The starting design is a nanobody that sits with its CDR2 and CDR3 loops against diaminopimelate epimerase from Flavobacteriales. All structures and outcomes here are a model's predictions, plausible but untested by experiment.

Target: MKVVFDKYHGNGNDFIIVDGINNSFNHINSEKIKSLCNRNTGIGSDGFIIIKSNDQCDYEMVYYNSDGNIGSFCGNGARCAVHFVLRNKILKKVSKFKAFDGHHFVNFQGFRISISINQVDSYKKIKDDFFIDTGSPHLIKFNQNLEKLNIEDEFKRAQESKLIEGGVNVNFVSKKDKNTYHARTYERGVNAETLSCGTGAVAIALCSKLNYNHDESITHVITKGGKLSVTFNYNENKFFDIFLLGNAEFVYTGNFNL

Starting design: QVQLVESGGGMVQPGGSLRLSCAASGFTFDDYPMSWVRRAPGKGPEWVSTIFFSGGVTSYADSVKGRFTISRDNAKNTLYLQMNSLKPEDTALYYCTAGSIDVLWDIEEAAKYWGQGTQVTVSS

Computed backbone of the complex, before any changes:
């Protein structure tokens, strides 16, 4: 059976995306997904996304890690999925979709696609750092010299604090101006520095409000993978109406056999 | 050869209305998101409105929201902008553009194809 896919990336995080609404994929197993994601022997990608129908919203996004296992919410993949369903005319409009962690709202500003992030009700200040969970646990370290940072050594030092079982993602942040930050992120699950991290950019933006008490309407986070932008409301120690904006780029269309 | 040809500009009094059109050729029209961008005298480009592929998704700059309506007819390869309740600050050269954005907030860098523009002048 020949399956048509689109190759996408969001800020350098790439995906194989397939239309499971107009096609039935009863038998794509974990080993096949792993094989397709392999960069040397398959198509190559960081993840694999199946778009499925859903009775309560516009679609369901099923995200698989490159190892073939179902993954948690991926903000870069989510923006790509929105672009995919619109570009392929699978749907005429998108305002709400379901992912592993529940429902997410979609907004548009020009060509830009923004995805809602769940409300954040709590955080910890730890000396000069912040711990916050924005869908993944993040430690935010402001006032960093990113050019001379040995990120692996600093990550190891951060894990010695034992903030959470299983470790924490660590974001090293340098302020560029009143609403713009440079960041480097070391992700616990990847055990390496990543090009961009959507939940990390959200964490940085929220913690910038706490650290600097600014009133900026939008926060920009510049990573190696590109620019991410975050908007939110803050009241009574809660962050709500959180939206993450990033790029979503179609690369090519191809096919594979099941 | 790609062409985007705007029309429908002109002079109008404050509170008036105009309908801009943009005829597209030389590419698969409904594979591109389309935008209107305007440039006022002595100012840089300002994004006005965007419409996605099938026309189901639209967005507008705050300065025109509620007054302007973007639409497209994919069968006729034509983009439209209905402009109502026009103000002197709407005076500008209006460009039709096609393309996707690699940079989320710099529409100048993202638009693949541009038209020549059509002048809209709002004055008493």
């Amino acid at each position: 059976m020949k399956v048509v896919f689109d190759k996408y990336h969001g800020n350098g995080n790439d995906f194989i995306i397939v239309d499971g609404i107009n096609n039935s994929f009863n038998h794509i197993n974990s080993e096949k997904i792993k094989s397709l994601c392999n960069r040397n022997t398959g198509i190559g990608s960081d993840g694999f996304i199946i778009i499925k129908s859903n009775d309560q919203c516009d679609y369901e996004m099923v995200y698989y890690n490159s190892d073939g296992n179902i993954g948690s919410f991926c903000g870069n993949g989510a923006r790509c999925a929105v672009h995919f369903v619109l570009r392929n005319k699978i749907l005429k409009k998108v305002s709400k979709f379901k992912a592993f962690d529940g429902h997410h709202f979609v907004n548009f500003q020009g060509f830009r696609i923004s995805i809602s992030i769940n409300q954040v009700d709590s955080y910890k200040k730890i000396k000069d750092d912040f711990f916050i969970d924005t869908g993944s646990p993040h430690l935010i370290k402001f006032n960093q010299n990113l050019e001379k940072l040995n990120i692996e050594d600093e990550f190891k030092r951060a894990q010695e604090s034992k903030l959470i079982e299983g470790g924490v993602n660590v974001n090293f942040v340098s302020k560029k101006d009143k609403n713009t930050y440079h960041a480097r992120t070391y992700e616990r699950g990847v055990n390496a520095e990543t090009l961009s991290c959507g939940t990390g950019a959200v964490a940085i933006a929220l913690c910038s409000k706490l650290n600097y008490n600014h009133d900026e309407s939008i926060t920009h986070v510049i990573t190696k993978g590109g620019k991410l932008s975050v908007t939110f409301n803050y009241n009574e120690n809660k962050f709500f109406d959180i939206f993450l904006l990033g790029n979503a780029e179609f690369v090519y269309t191809g096919n594979f056999n099941l | 050869q790609v062409q985007l040809v705007e029309s429908g500009g002109g002079m109008v009094q404050p509170g008036g209305s105009l309908r801009l059109s943009c005829a597209a050729s030389g590419f698969t029209f409904d594979d591109y998101p389309m935008s209107w961008v305007r440039r006022a005298p002595g100012k840089g480009p300002e994004w006005v409105s965007t419409i996605f592929f099938s026309g189901g998704v639209t967005s507008y700059a705050d300065s025109v929201k509620g007054r302007f309506t973007i639409s497209r007819d994919n069968a006729k390869n034509t983009l439209y902008l209905q402009m109502n309740s026009l103000k002197p600050e709407d005076t500008a050269l209006y460009y039709c553009t096609a393309g996707s954005i690699d940079v989320l907030w710099d529409i100048e860098e993202a638009a693949k194809y541009w038209g020549q523009g059509t002048q809209v002048t709002v004055s008493s």

Numbering runs sequentially along each chain, without an antibody scheme. The binder's F52, F53 and V57 cover a largely hydrophobic patch formed by target L86, R87, F108 and F111. Binder P33, T50 and I107 also meet F111, while binder W105 lies against target R112, K227 and S229. Each mutant is built from, and compared with, the parent sequence, meaning the best binder so far.

## Mutant 1

Binder F53 rests on target L86 and R87, and the backbone of binder L104 hydrogen-bonds to target R112. What happens with F53T and L104Q?

The model finds binding far less likely and cannot place the mutant reliably. Threonine may be too small to cover the helix as the ring does, though the two mutations cannot be separated.

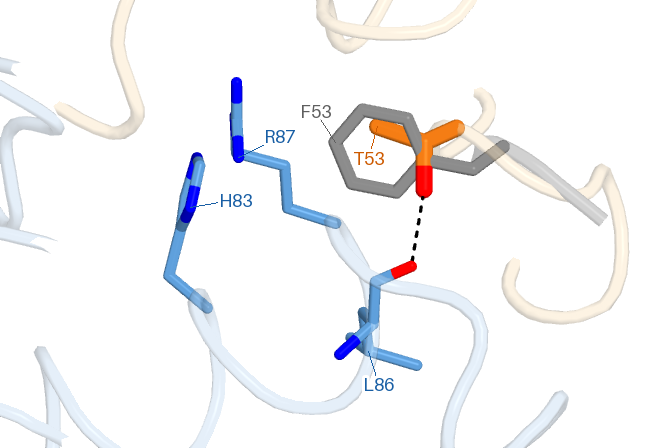
F53T beside target H83, L86 and R87, with the old side chain gray, the new one orange and target residues blue. Dashes in these pictures mark polar contacts in a single prediction; some don't hold up in repeat predictions, and the text doesn't count them.

## Mutant 2

Binder T50 touches target G110 and F111, S59 hydrogen-bonds to the G110 backbone, and I101 grazes F111. How do T50V, S59R and I101L fare?

Predicted binding is much less likely, with no dependable pose to inspect. One possibility is that long arginine cannot reproduce serine's close hydrogen bond.

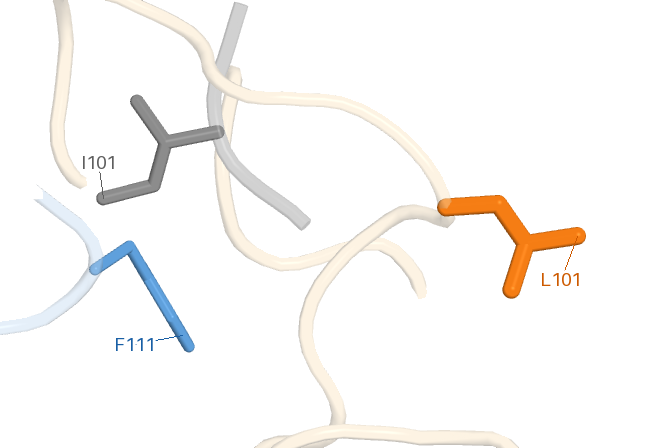
I101L near target F111, with the mutant laid onto the parent's pose.

## Mutant 3

Binder D31 has no steady partner, while L104 bonds through its backbone to target R112. What do D31H and L104G do?

This mutant is more likely to bind, by the model, and becomes the parent sequence. H31 lies against target R87 and hydrogen-bonds to it, while G104 only brushes target G226 and K227. The pose shifts: binder D30 forms a salt bridge with target K89, binder S100 and W105 reach target F111 and T223 respectively, and binder S59 loses its hydrogen bond. Either histidine's contact or glycine's flexibility could favor this seating.

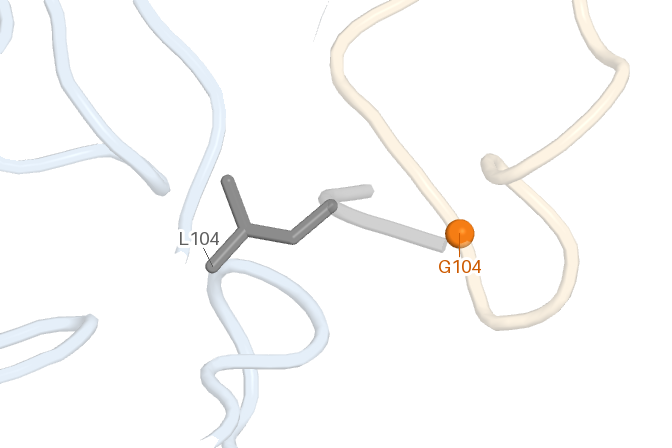
L104G, with the old binder laid onto the new pose.

## Mutant 4

Binder H31 now bonds to target R87, and binder P33 leans on target F111. Do H31D and P33I help or hurt?

They raise the modelled likelihood of binding, and both are carried forward. D31 makes a salt bridge with R87, and I33 stays on F111. Binder S59 regains its bond and I107 returns to F111, although binder S35 and T50 leave that ring and W105 leaves target T223. Aspartate plausibly suits this basic edge, but isoleucine may contribute too.

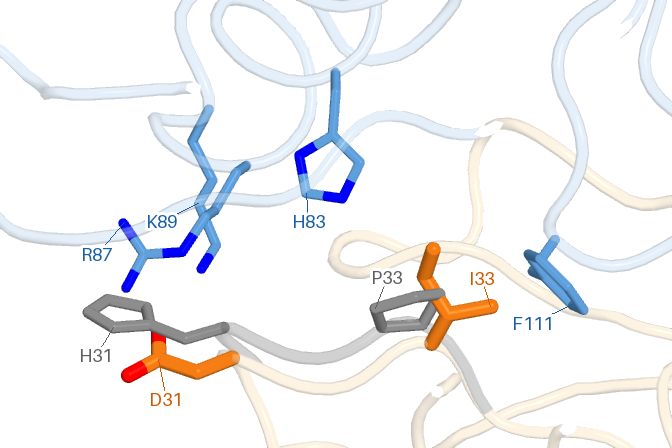
H31D and P33I with target H83, R87, K89 and F111.

## Mutant 5

Binder F52 covers target L86, F108 and F111, S54 skims target K92, and A110 touches target F111. What follows from F52W, S54T and A110S?

Binding becomes more likely in the model, making this the parent sequence. W52 keeps the old contacts, adds target H83 and I113, and hydrogen-bonds to the target G110 backbone. T54 meets target K89 and bonds to the K92 backbone, while binder S110 remains on F111. Binder D31 switches its salt bridge to K89. Tryptophan's larger ring and hydrogen-bond donor probably help, although threonine could share the credit.

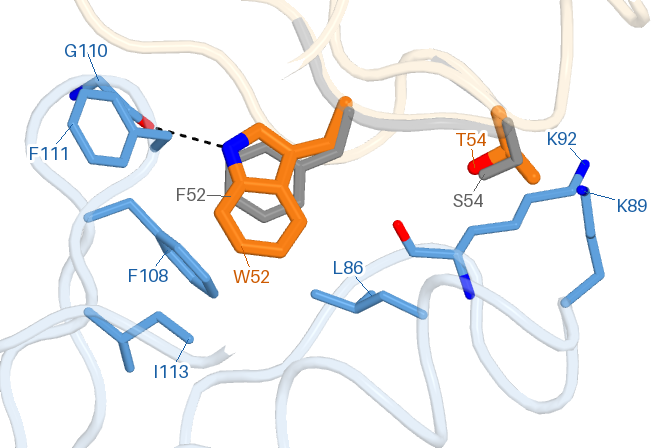
F52W and S54T among target L86, K89, K92, F108, G110, F111 and I113.

## Mutant 6

What about I101S and W105F, given that binder I101 hardly reaches target E249 and W105 lies on target R112 and K227?

The predicted chance of binding is about the same, so the parent sequence stays. S101 makes only glancing contacts, and F105 settles on target K227, L245 and G246. This new packing may offset the loss of R112.

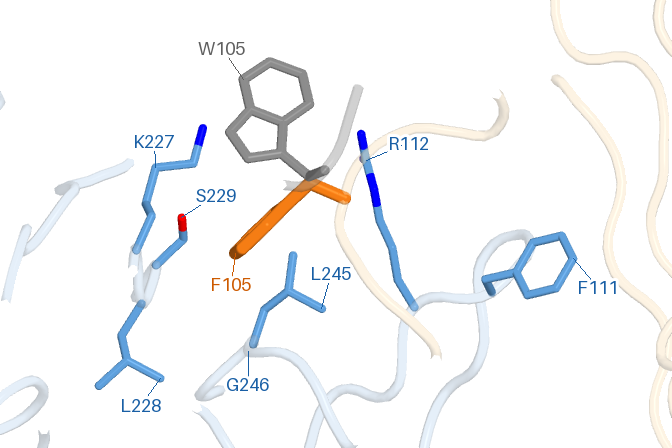
W105F near target R112, K227, L245 and G246.

## Mutant 7

Binder G56 brushes target K92 and K93, and I101 grazes target E249. Do G56D and I101D change the picture?

The model sees little difference, and neither is kept. D56 rests against K92, while D101 remains peripheral. Binder S100 gains a backbone hydrogen bond to target H83, but binder T54, S100 and W105 each lose packing, so gains and losses may cancel.

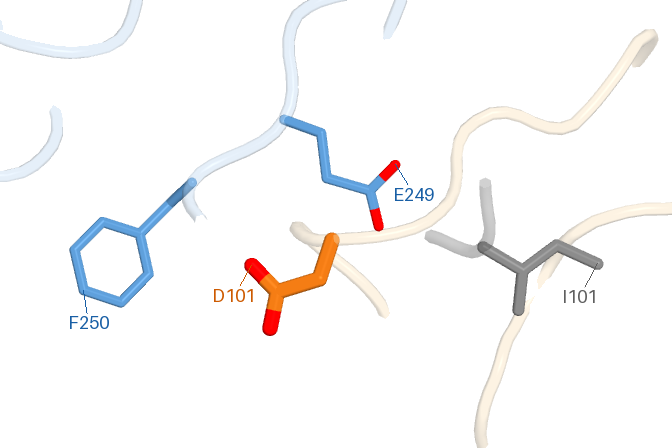
I101D near target E249 and F250, with the old binder laid onto the new pose.

## Mutant 8

Binder T54 engages target K89 and the K92 backbone, and W105 contacts target R112 and K227. How does T54D do alongside W105F?

This mutant is less likely to bind, by the model. D54 touches K92 without the hydrogen bond, F105 retains only K227, and binder D30 and D31 lose their bonds to K89. Since W105F is tolerated in mutant 6, aspartate is the likelier cause, despite the nearby lysines.

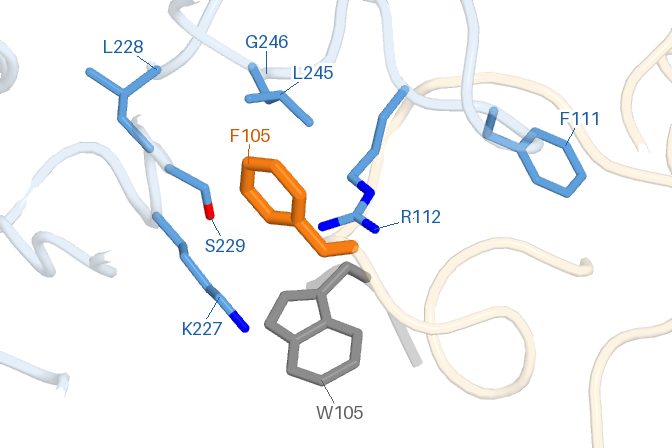
W105F with target F111, R112, K227 and their neighbors.

## Mutant 9

Binder F53 covers target H83, L86 and R87, while D102 sits near the like-charged target E249. What comes of F53E and D102K?

The modelled likelihood of binding falls sharply. E53 hydrogen-bonds to H83 but gives up the ring's packing, K102 lies against E249, and binder D31 loses its salt bridge. Lost hydrophobic cover probably outweighs any relief of charge repulsion.

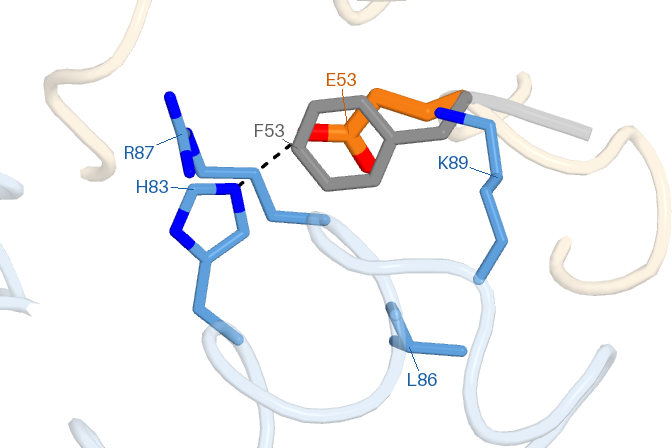
F53E beside target H83, L86, R87 and K89.

## Mutant 10

With binder I101 just reaching target E249 and binder S110 on target F111, what do I101L and S110D bring?

Binding is predicted to be about as likely as before, and the parent sequence stands. Neither new residue holds a steady contact, suggesting that both positions contribute little.

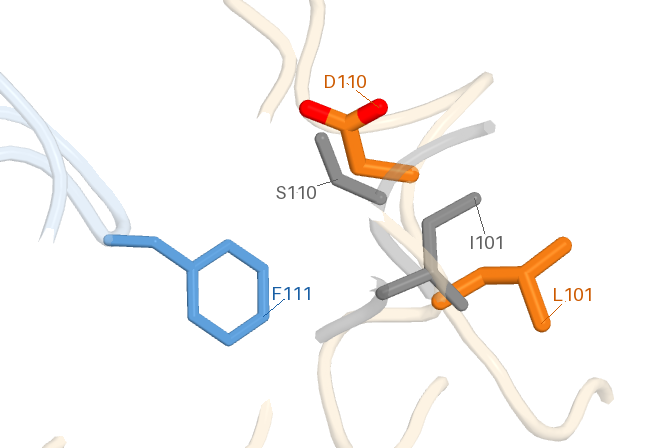
S110D and I101L with target F111.

## Mutant 11

Binder T50 touches target G110, V57 nestles among target L86, K93 and F108, and G104 skims target N247. Where do T50V, V57W and G104A lead?

By the model, this mutant is far less likely to bind. V50 adds target F111, W57 adds target V94, V106 and N107, and A104 grazes target K227, while binder W105 leaves target R112. These contacts, mostly gains, do not explain the drop.

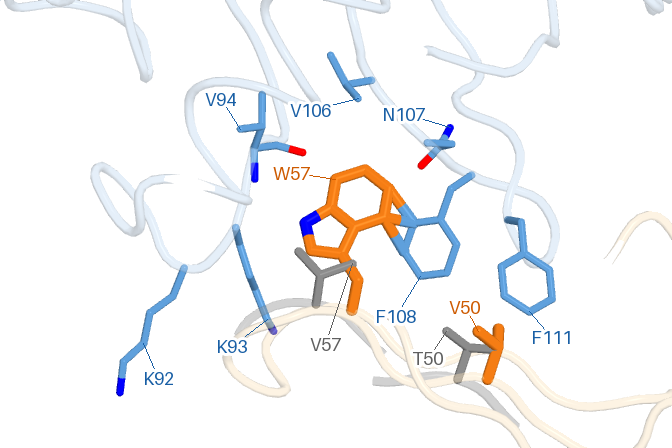
V57W and T50V near target K93, V94, V106, N107, F108 and F111.

## Mutant 12

Binder S59 bonds to the target G110 backbone, I101 brushes target E249, and S110 meets target F111. How are S59K, I101Y and S110H received?

Their predicted prospects of binding are much poorer. K59 lies on target F108 without the backbone bond, Y101 makes only light contacts, and H110 stays on F111. The missing bond is a plausible cause, though added bulk may also matter.

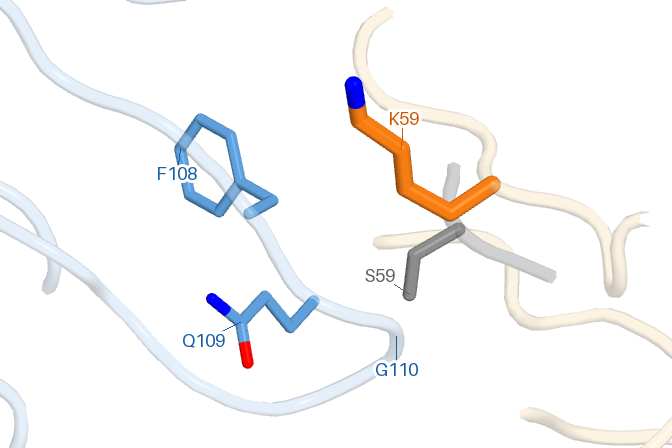
S59K beside target F108, Q109 and G110.

## Mutant 13

Binder W52 spans target H83, L86, F108, F111 and I113 and bonds to G110, while binder V57 touches target L86, K93 and F108. What of the conservative pair W52Y and V57L?

The model makes binding far less likely. Y52 keeps only L86 and F108, losing the hydrogen bond, and L57 keeps only F108. This patch seems to need a particular shape as well as hydrophobicity.

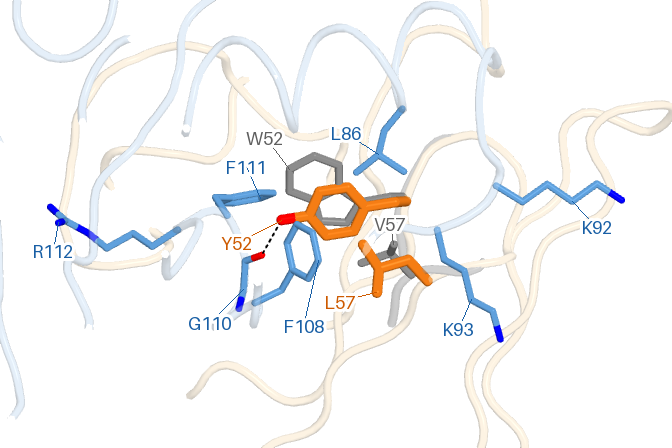
W52Y and V57L with target L86, K93, F108, G110 and F111.

## Mutant 14

Binder S59 holds the target G110 backbone, and binder S110 rests on target F111. What if S59K comes with S110N?

Binding is less likely, according to the model. K59 bonds to target N107 and touches F108, while N110 has no steady partner. Because mutant 10 tolerates losing the contact at binder position 110, lysine's new bond appears a poor substitute for serine's.

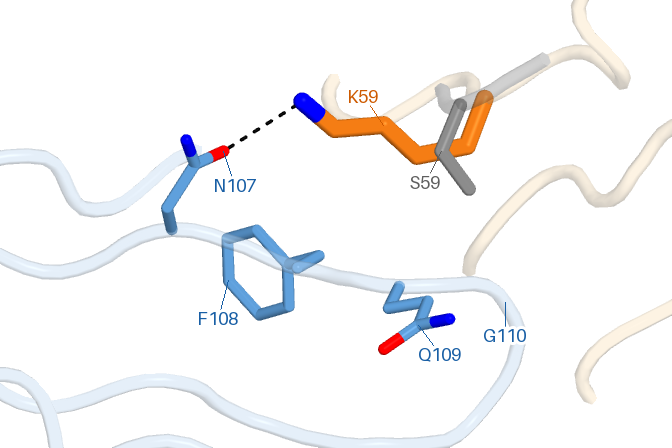
S59K near target N107, F108, Q109 and G110.

## Mutant 15

Binder T54 engages target K89 and K92, V57 meets target L86, K93 and F108, and S110 touches target F111. What results from T54A, V57L and S110Y?

The computed chance of binding drops steeply. A54 and Y110 make no lasting contact, and L57 again retains only F108. Losing threonine's hydrogen bond and valine's fit probably both count.

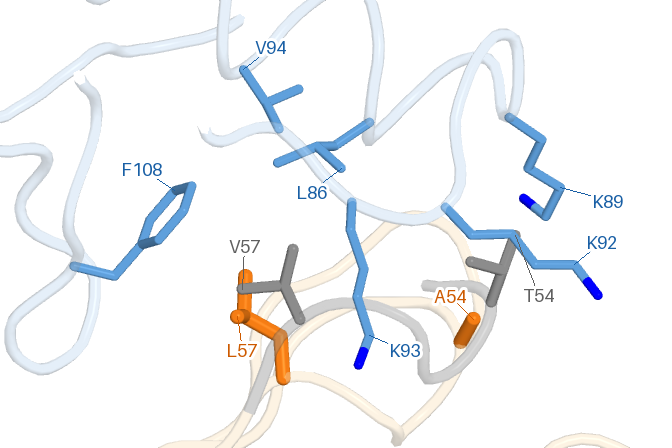
V57L and T54A among target L86, K89, K92, K93, V94 and F108.

## Mutant 16

Binder V57 sits on target L86, K93 and F108, D102 neighbors target E249, and G104 grazes target N247. How do V57W, D102H and G104Q turn out?

The mutant is much less likely to bind in the model. W57 adds target V82, V94 and V106, H102 hydrogen-bonds to N247, and Q104 brushes target R112 and K227. Binder W52 loses F108, hinting that a second tryptophan crowds the patch, although mutant 11 shows no such loss.

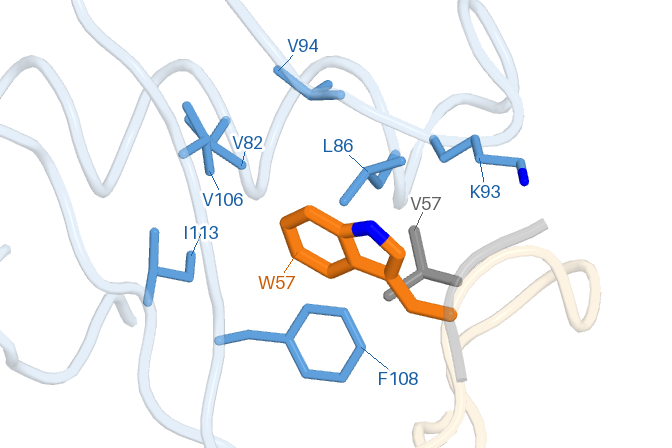
V57W with target V82, L86, K93, V94, V106, F108 and I113.

## What the target wants

The best design is mutant 5, far more likely to bind than the start by the model. It carries P33I, F52W, S54T, L104G and A110S.

Final design: QVQLVESGGGMVQPGGSLRLSCAASGFTFDDYIMSWVRRAPGKGPEWVSTIWFTGGVTSYADSVKGRFTISRDNAKNTLYLQMNSLKPEDTALYYCTAGSIDVGWDIEESAKYWGQGTQVTVSS

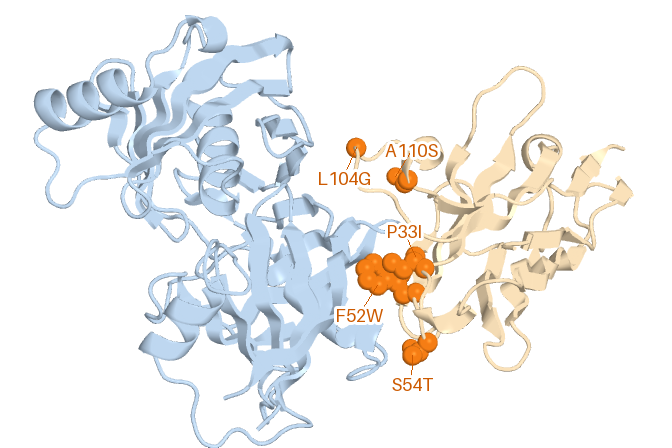
The final complex, with the target pale blue, the binder pale orange and side chains that differ from the start as orange spheres.

The predictions favor an interface centered on CDR2, with tryptophan at 52, phenylalanine at 53 and compact valine at 57 covering the patch around target L86 and F108. Small hydroxyl residues, binder T54 and S59, bond to the target backbone, and binder D31 pairs with target K89. Hydrophobic binder I107 rests on target F111. Binder positions 101 and 110 look more permissive, and 105 appears to accept another aromatic ring.

Since the mutations come in groups, these individual preferences are inferences. The predictions argue against polar replacements at 53, larger side chains at 57, long basic ones at 59, and giving up W52 or T54, even when a substitute offers new contacts.